Side-chain swaps in an antibody Fv designed against glutaredoxin

The target is a glutaredoxin from Alteromonadales: MDIMSEIEEHINNNAVIIFMKGTPEQPRCGFSATAVKALIACGETFSFIDILANPEIRAALPAYGDWPTFPQVWANGELIGGGDIVNELNQSGELKEIILEALKSAQIKNVLVDPAQIKQ

The starting Fv, with its heavy and light chains each numbered sequentially, is: VH: DVQLVESGGGLVQPGGSRKLSCAASGFTFSNYGMHWVRQAPEKGLEWVAYIRHVLAKKYYADTVKGRFTISRDNPKNTLFLQMTSLRSEDTAMYYCARKERHRKYSIDILDVWGAGTTVTVSS VL: DIQLTQSPASLAVSLGQRVTISCRASESVGRYGRYYLQWYQQKPGQPPKLLIYAASNLESGVPARFSGSGSGTDFSLNIHPVEEDDIAMYFCQQHLKYPLTFGGGTKLEIK

The two are predicted to dock like this:
């Protein structure tokens, strides 16, 4: 399976997913820490991929999403933004609405999601 | 310089066929989704087709579905629109346009357009 | 499909005046905390050029006399003060879902 297909599967099969440096428990850069902290504060489930542990995804995701930096937060197949955008949405209360809408759409498609998952 | 140049337009009879080309330069063509948008004389803009940069997924307006085929040749930096069963209502200026994801809001926009090529369907 | 209805179809104003162009969507273009509504300017003999993205945000290099507003289904492009360079067609466009759709356009002239 080519890397673009693998990335698309991750994005389509997870209602909310963050591609970040490090893990939610041990973020490895400030932008990733800010973004994941915002997601945790919403109190809903999300998935993650540590791009430091997944170098092929790290290399390809910027072209896939037309977005040059990490973290990248995706909801219901759509790129929500990086650390700065996600933080602004959290501060306004809009991030939780986005997450809940994504989870609702996943339930309609019979996709199961869990609180903060560790994937490698 | 980022540039899109359409070609292949001209006069064609109803029921005929025509293939439009869009030559891209100044950017990594394979990283960008591409659109065709048309504009009839003194009329509004009508989206025609879209091809993603990944996995080659294609989308069409209902008015052209089954008659037009969008495709791309990434090694040649070229976008195509194969048109068949042409009708008088297909008469328009055809633009190719680059999809860009805007950095501030992650919103898709059409940031680069070609100058267009005219297709005239007339008996 | 999401239909976009623009008004007026055309108008002529004096230099320095304010112009407001309306765009109404047949259903909301808001999702994921943003509005998928753009405004394009098309000067005579040229392809469209992006002015406003996400309803209210100015594209880089666009003069501050342009502004966008609105939410849900009702959006406006405002030009104040109008200058000679603003003679053009203006189109709203939604990118929430396919098919992409454009408003019918508004022709701005200076009297």
């Amino acid at each position: 399976m080519d890397i673009m297909s693998e990335i698309e599967e991750h994005i389509n099969n997870n209602a909310v997913i963050i591609f970040m440096k490090g893990t939610p428990e041990q973020p490895r850069c400030g932008f990733s820490a800010t973004a994941v902290k915002a997601l945790i504060a919403c109190g809903e489930t999300f998935s993650f991929i540590d791009i430091l542990a997944n170098p092929e995804i790290r290399a390809a995701l910027p072209a896939y999403g037309d977005w040059p930096t990490f973290p990248q937060v995706w909801a219901n197949g759509e790129l929500i933004g990086g650390g700065d955008i996600v933080n602004e949405l959290n501060q306004s209360g809009e991030l939780k609405e986005i997450i809940l809408e994504a989870l609702k759409s996943a339930q309609i498609k019979n996709v199961l999601v869990d609180p903060a998952q560790i994937k490698q | 310089d980022v540039q899109l140049v359409e070609s292949g337009g001209g006069l064609v009879q109803p029921g005929g066929s025509r293939k439009l080309s869009c030559a891209a330069s100044g950017f990594t063509f394979s990283n960008y989704g591409m659109h065709w948008v048309r504009q009839a004389p003194e009329k509004g803009l009508e989206w025609v087709a879209y091809i993603r940069h990944v996995l080659a997924k294609k989308y069409y307006a209902d008015t052209v579905k089954g008659r037009f085929t969008i495709s791309r040749d990434n090694p040649k930096n070229t976008l195509f629109l194969q048109m068949t069963s042409l009708r008088s209502e297909d008469t328009a200026m055809y633009y190719c346009a680059r999809k860009e994801r805007h950095r501030k809001y992650s919103i898709d926009i059409l940031d680069v357009w070609g100058a267009g090529t005219t297709v005239t369907v007339s008996s | 499909d999401i239909q976009l209805t623009q008004s007026p179809a055309s108008l002529a104003v004096s230099l320095g005046q304010r112009v407001t162009i309306s765009c109404r969507a047949s259903e909301s273009v808001g999702r994921y905390g943003r509005y998928y509504l753009q405004w394009y300017q098309q000067k005579p003999g040229q392809p469209p050029k992006l002015l406003i993205y996400a309803a209210s945000n100015l594209e880089s290099g666009v003069p501050a006399r342009f502004s966008g507003s609105g939410s849900g289904t009702d959006f406006s492009l405002n030009i104040h003060p109008v200058e000679e360079d603003d003679i053009a067609m203006y189109f709203c466009q939604q990118h929430l879902k396919y098919p992409l759709t454009f408003g019918g356009g508004t022709k701005l002239e200076i009297k």

All structures and binding effects described here are computed, and only experiment could confirm them.

The first design carries light G30R, which the model says likely enhances binding. Glycine makes no lasting contact from this CDR-L1 position, whereas arginine forms a salt bridge with target E94, and light Y32 gains packing against target E101. The new charge pair is the probable source of the gain. This design becomes the parent sequence, on which further swaps are made and judged.

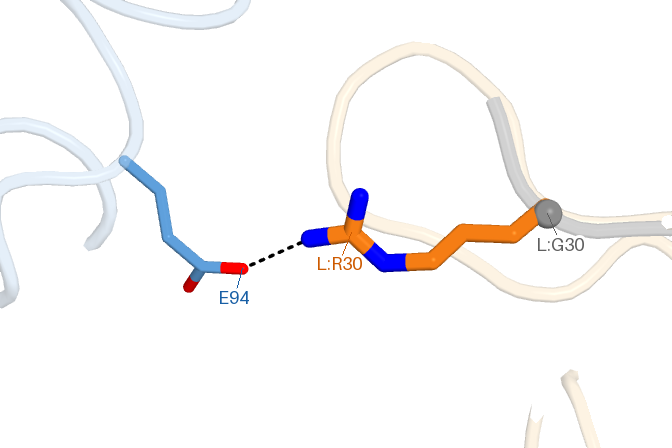
Light G30R beside target E94, with the old side chain gray, the new one orange and target residues blue. The close-ups each come from a single predicted structure, whose polar contacts are dashed; the text counts only contacts that most of the models share.

Following heavy R103G, the complex is predicted to be less stable. This CDR-H3 arginine holds target D66 by a salt bridge and a hydrogen bond to its backbone, and lies against target W67 and P68. Glycine only grazes W67, and may also loosen the loop, since heavy S106 loses its hydrogen bond to the target L79 backbone. The swap is dropped.

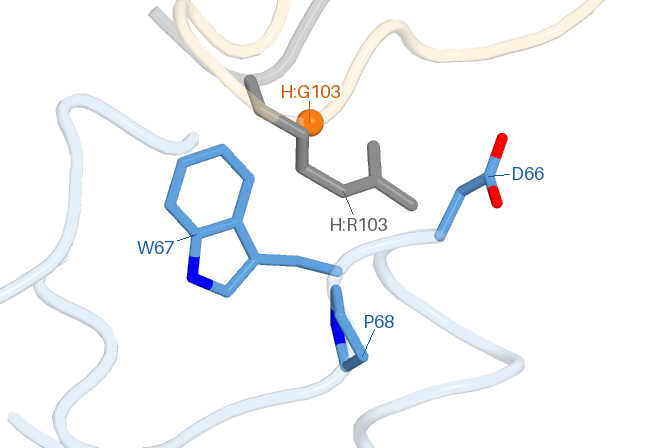
Heavy R103G with target D66, W67 and P68.

Adding heavy E100D, light R31K and light Y32T is expected to make binding far weaker. In the parent sequence, heavy E100 sits near the like charge of target D66, light R31 makes only glancing contacts, and light Y32 rests against target E78, I80, I98, E101 and A102. The variant cannot be placed reliably and is set aside. Loss of the broad aromatic ring is a plausible cause, though it is not isolated here.

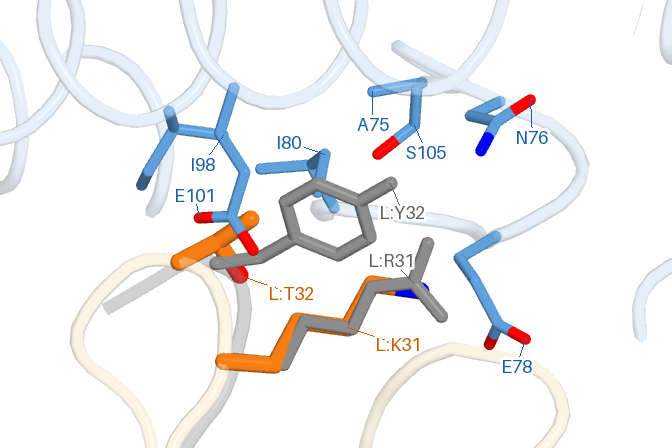
Light Y32T and R31K, overlaid on the parent pose, near target E78, I80, I98 and E101.

For predicted binding, the combination of heavy R52L, K104S and Y105M is highly detrimental. No dependable pose emerges, and the parent sequence stands. Heavy K104 and Y105 only brush target I85, so suspicion falls on heavy R52 in CDR-H2, whose salt bridge with target E8 a leucine cannot make.

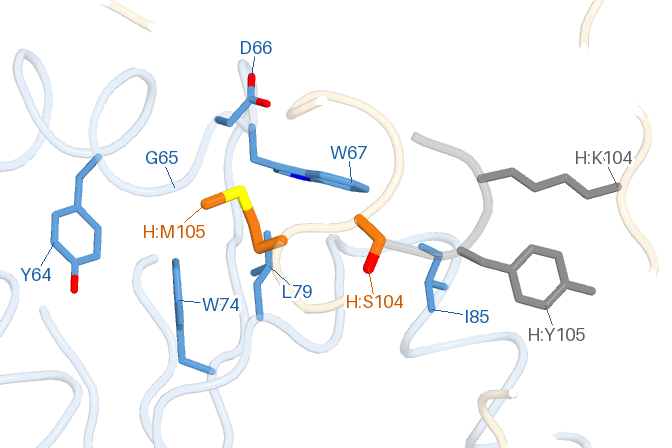
Heavy Y105M and K104S, overlaid on the parent pose, near target W67, L79 and I85.

The design with heavy K57H and light Y32F is classed by the model as roughly affinity-neutral. Histidine packs against target E8 and hydrogen-bonds to it, where lysine has no stable contact. Phenylalanine still covers target E78, I80 and I98 but gives up E101 and A102. Gains and losses may cancel, and the parent sequence is unchanged.

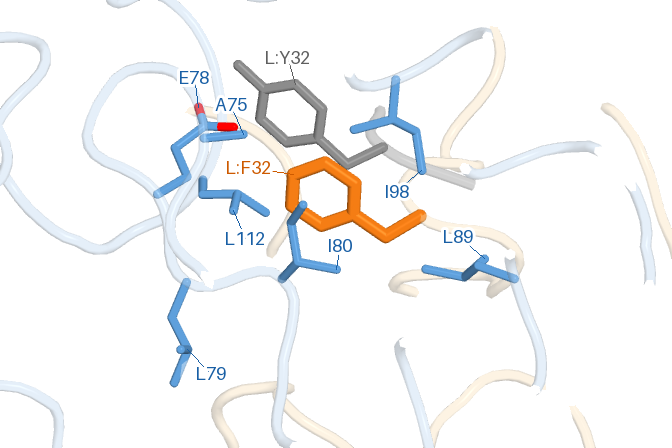
Light Y32F among target E78, I80 and I98.

According to the model, pairing heavy Y105F with light Y32F likely diminishes binding. Light F32 again covers a smaller patch than tyrosine, and heavy position 105 trades a faint contact with target I85 for one with W67. The pose shifts, bringing heavy K99 and R101 into salt bridges with target D66 while heavy L55 leaves target S5. These mixed changes offer no clear cause, and neither swap is kept.

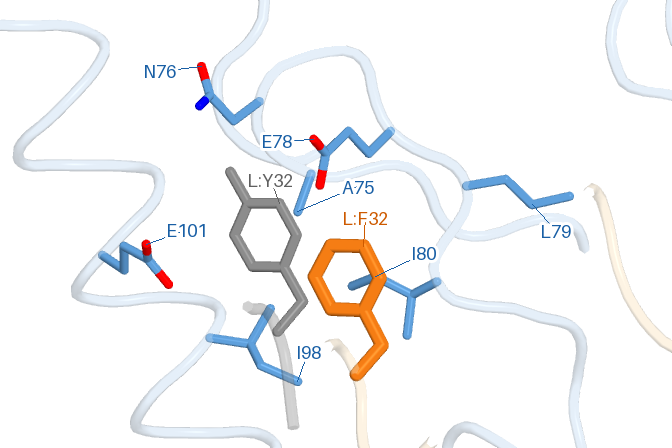
Light Y32F with target E78, I80, I98 and E101.

After light Y32R and R34A, the modelled complex is far less stable. The swaps remove both the ring that covers target I80 and I98 and the arginine that lies against I80 and hydrogen-bonds to its backbone. Stripping both partners from I80 may be why no convincing pose remains. The design is discarded.

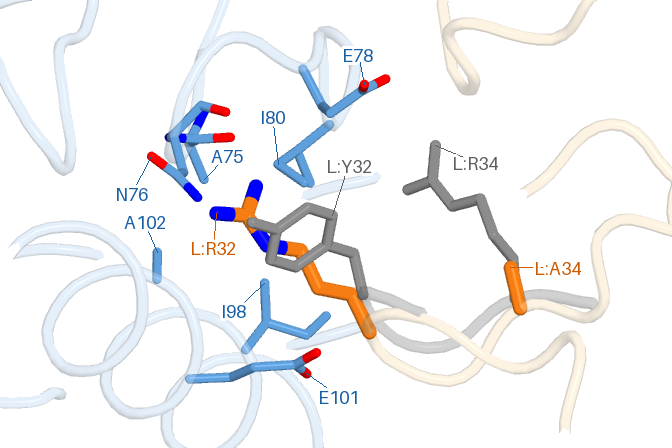
Light Y32R and R34A, overlaid on the parent pose, near target E78, I80 and I98.

Introducing light G33N is expected to weaken binding. Glycine only skims target E94 and I98, while asparagine packs against target L89 and E94 and adds a backbone hydrogen bond to E94. However, heavy H53 and R103 lose hydrogen bonds to the target backbone at Y64 and D66. A side chain here may disturb the seating of the heavy chain, and glycine is retained.

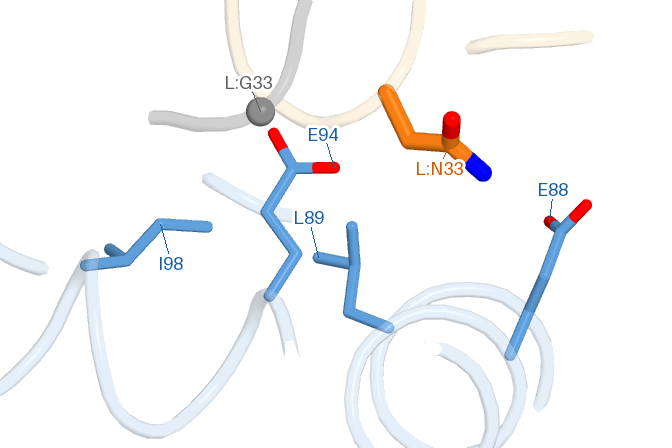
Light G33N with target E88, L89, E94 and I98.

Heavy N31P, in CDR-H1, is computed to be detrimental to binding. Asparagine scarcely reaches target A63 and proline has no regular partner, so little is lost locally. Heavy R103 and light Y32 and R34 all lose some packing, perhaps an indirect effect of proline's rigid backbone. The swap is not adopted.

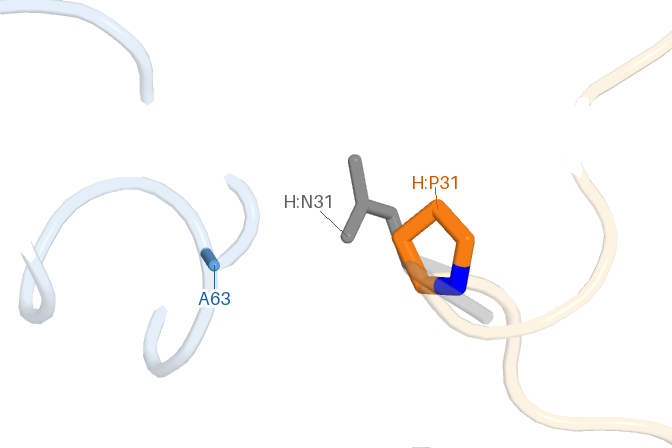
Heavy N31P beside target A63.

The design combining heavy N31L, L55Y and Y105R is predicted to be strongly affinity-reducing. Of the original residues, only heavy L55 is well engaged, lying against M4, S5 and E8 on a target helix. Tyrosine may be too bulky there, but with three swaps and no trustworthy pose this remains conjecture. The parent sequence stays.

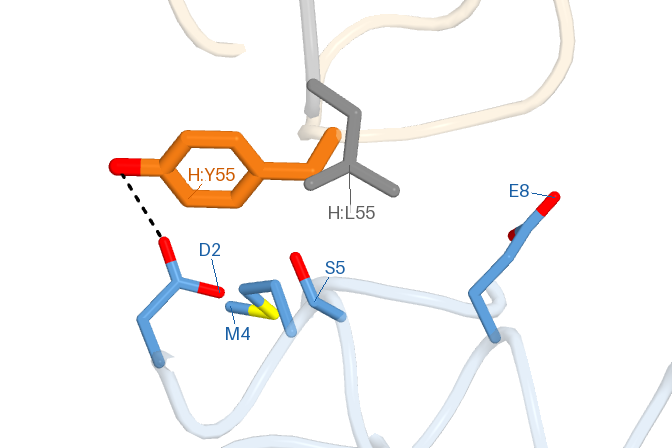
Heavy L55Y with target D2, M4, S5 and E8.

From what the model says, heavy K99H with Y105I likely diminishes binding. Both CDR-H3 positions are peripheral: histidine just reaches target D66, where lysine has no persistent contact, and isoleucine grazes target W67 as well as the I85 that tyrosine brushes. The cost may be indirect, as heavy H53 and S106 lose hydrogen bonds to the target backbone and heavy R103 leaves target W67. Both swaps are dropped.

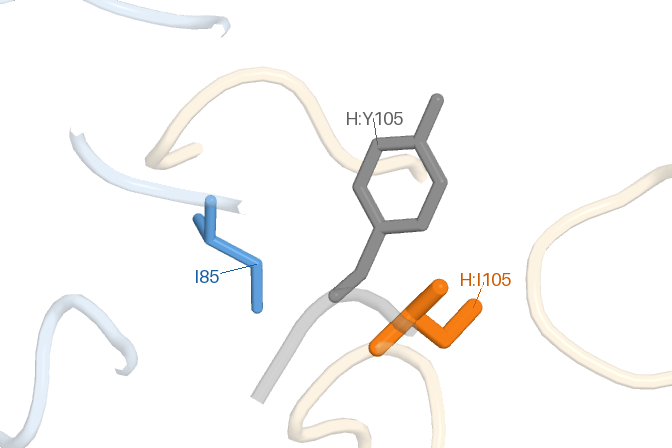
Heavy Y105I beside target I85.

Following heavy R52N and light Y32R, the complex is predicted to be much less stable. Asparagine cannot keep the salt bridge with target E8, and arginine brings a flexible, charged chain to the nonpolar patch at target I80 and I98. Either could explain why the model finds no reliable pose, and neither is kept.

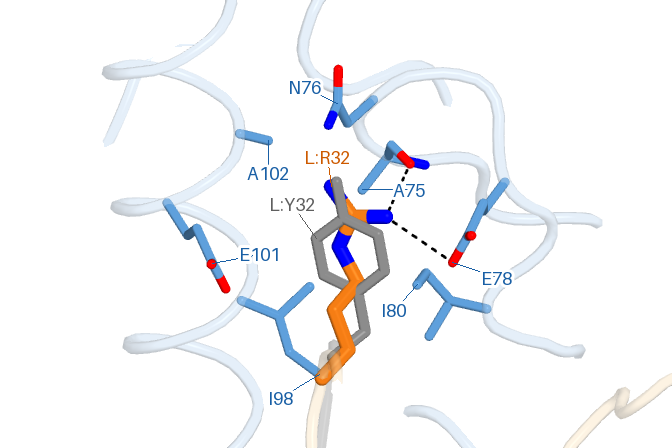
Light Y32R near target E78, I80, I98 and E101.

Adding light G33M is expected to make binding weaker. Methionine packs against target E94, E97 and I98, more than glycine does, and light R31 gains a salt bridge with target E78, so the contacts do not explain the result. Since asparagine also fares worse, the loop may depend on glycine's small size or backbone freedom. Glycine again stays.

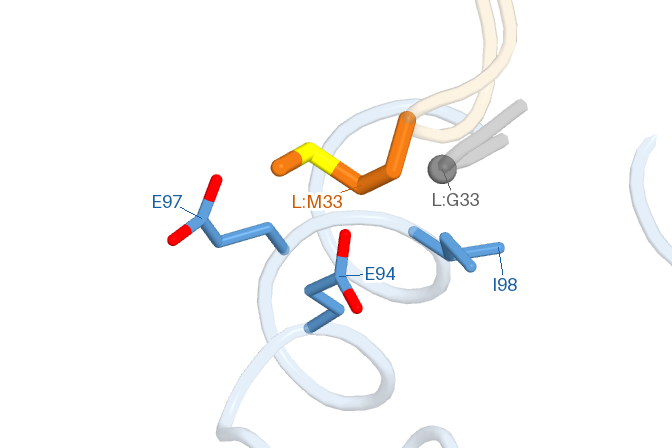
Light G33M with target E94, E97 and I98.

For predicted binding, heavy S106L together with light R30Q and R31K is beneficial. Leucine gives up serine's hydrogen bond to the target L79 backbone but extends its packing from target W67 to L79 and I85, a hydrophobic cluster suited to a branched nonpolar side chain. Light Q30 loses the salt bridge with target E94, and light K31 loses arginine's faint contacts, while light Y32 gains a hydrogen bond to target E78. Leucine offers a plausible explanation, but no design tests it alone. All three swaps enter the parent sequence.

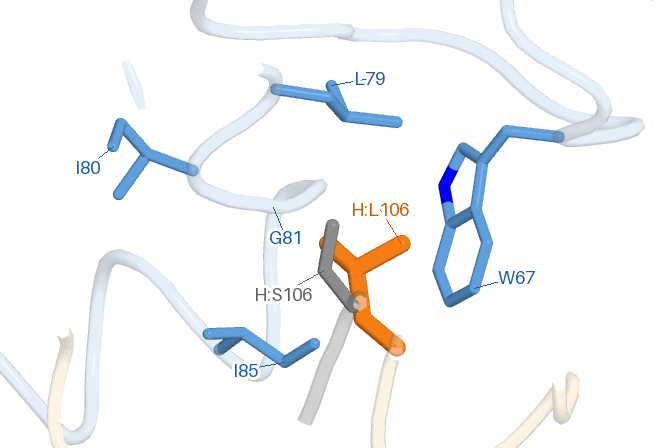
Heavy S106L among target W67, L79, I80, G81 and I85.

Heavy R52N on its own is classed by the model as strongly affinity-reducing. The short, neutral asparagine loses the salt bridge with target E8 and finds no other partner, and heavy L55 comes away from target S5. This supports the inference that losing heavy R52 also hurts the earlier combinations. Arginine is retained.

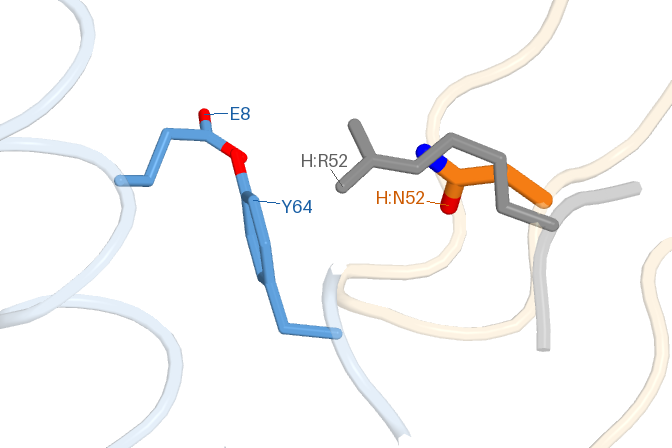
Heavy R52N with target E8 and Y64.

The model indicates that light Y32I likely diminishes binding greatly. Tyrosine hydrogen-bonds to target E78 and covers E78, I80 and I98, whereas the isoleucine design has no well-defined pose and is rejected. Hydrophobicity alone appears insufficient: of the replacements tried here, only aromatic phenylalanine occurs in designs that keep a credible pose.

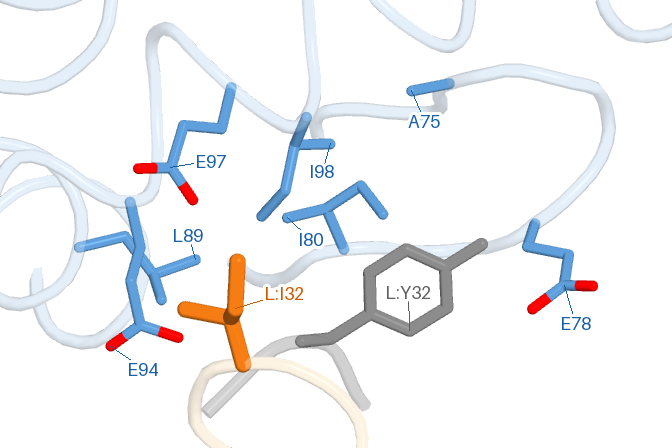
Light Y32I, overlaid on the parent pose, near target E78, I80 and I98.

With heavy K57H and light Q30R, the complex is predicted to be more stable. Both swaps replace residues with no lasting contact. Histidine packs against and hydrogen-bonds to target E8, and arginine restores the salt bridge with target E94. Heavy R52 also gains a hydrogen bond to the target Y64 backbone, and light K31 pairs with target E78. The gain echoes that of light G30R, although the share of each swap is unresolved. Both are kept.

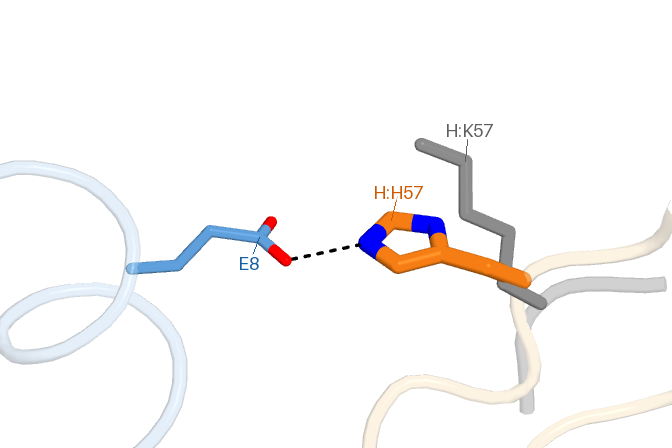
Heavy K57H beside target E8.

This last design is the best overall and is predicted to bind far better than the start. It carries heavy K57H and S106L with light G30R and R31K: VH: DVQLVESGGGLVQPGGSRKLSCAASGFTFSNYGMHWVRQAPEKGLEWVAYIRHVLAHKYYADTVKGRFTISRDNPKNTLFLQMTSLRSEDTAMYYCARKERHRKYLIDILDVWGAGTTVTVSS VL: DIQLTQSPASLAVSLGQRVTISCRASESVRKYGRYYLQWYQQKPGQPPKLLIYAASNLESGVPARFSGSGSGTDFSLNIHPVEEDDIAMYFCQQHLKYPLTFGGGTKLEIK

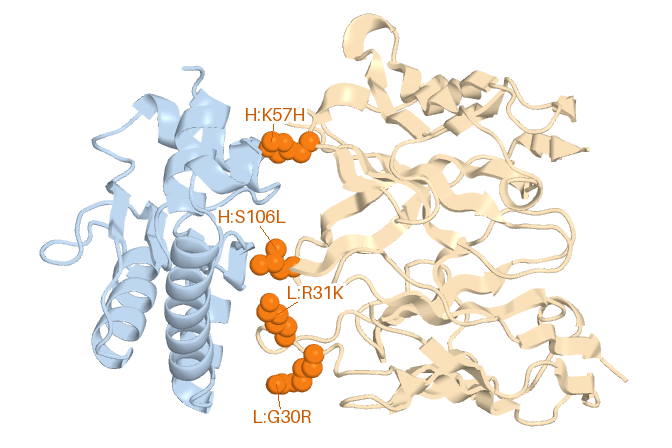
The final complex, with the target pale blue, the binder pale orange and side chains that differ from the start as orange spheres.

Against this target, the predictions favor positive charges placed to meet its helical glutamates, above all heavy R52 at target E8 and also light R30 at target E94. They favor an aromatic ring at light 32, tyrosine in the best design, over target E78, I80 and I98, and arginine rather than glycine at heavy 103 near target P68. Supported only in combination are leucine at heavy 106 against target W67, L79 and I85, leucine at heavy 55 and histidine at heavy 57 around target E8, and light R34 at the target I80 backbone. The changes to avoid are removing the charge at heavy 52, losing the ring at light 32, enlarging light G33 and placing proline at heavy 31. As light 33 shows, extra contacts alone do not ensure better predicted binding.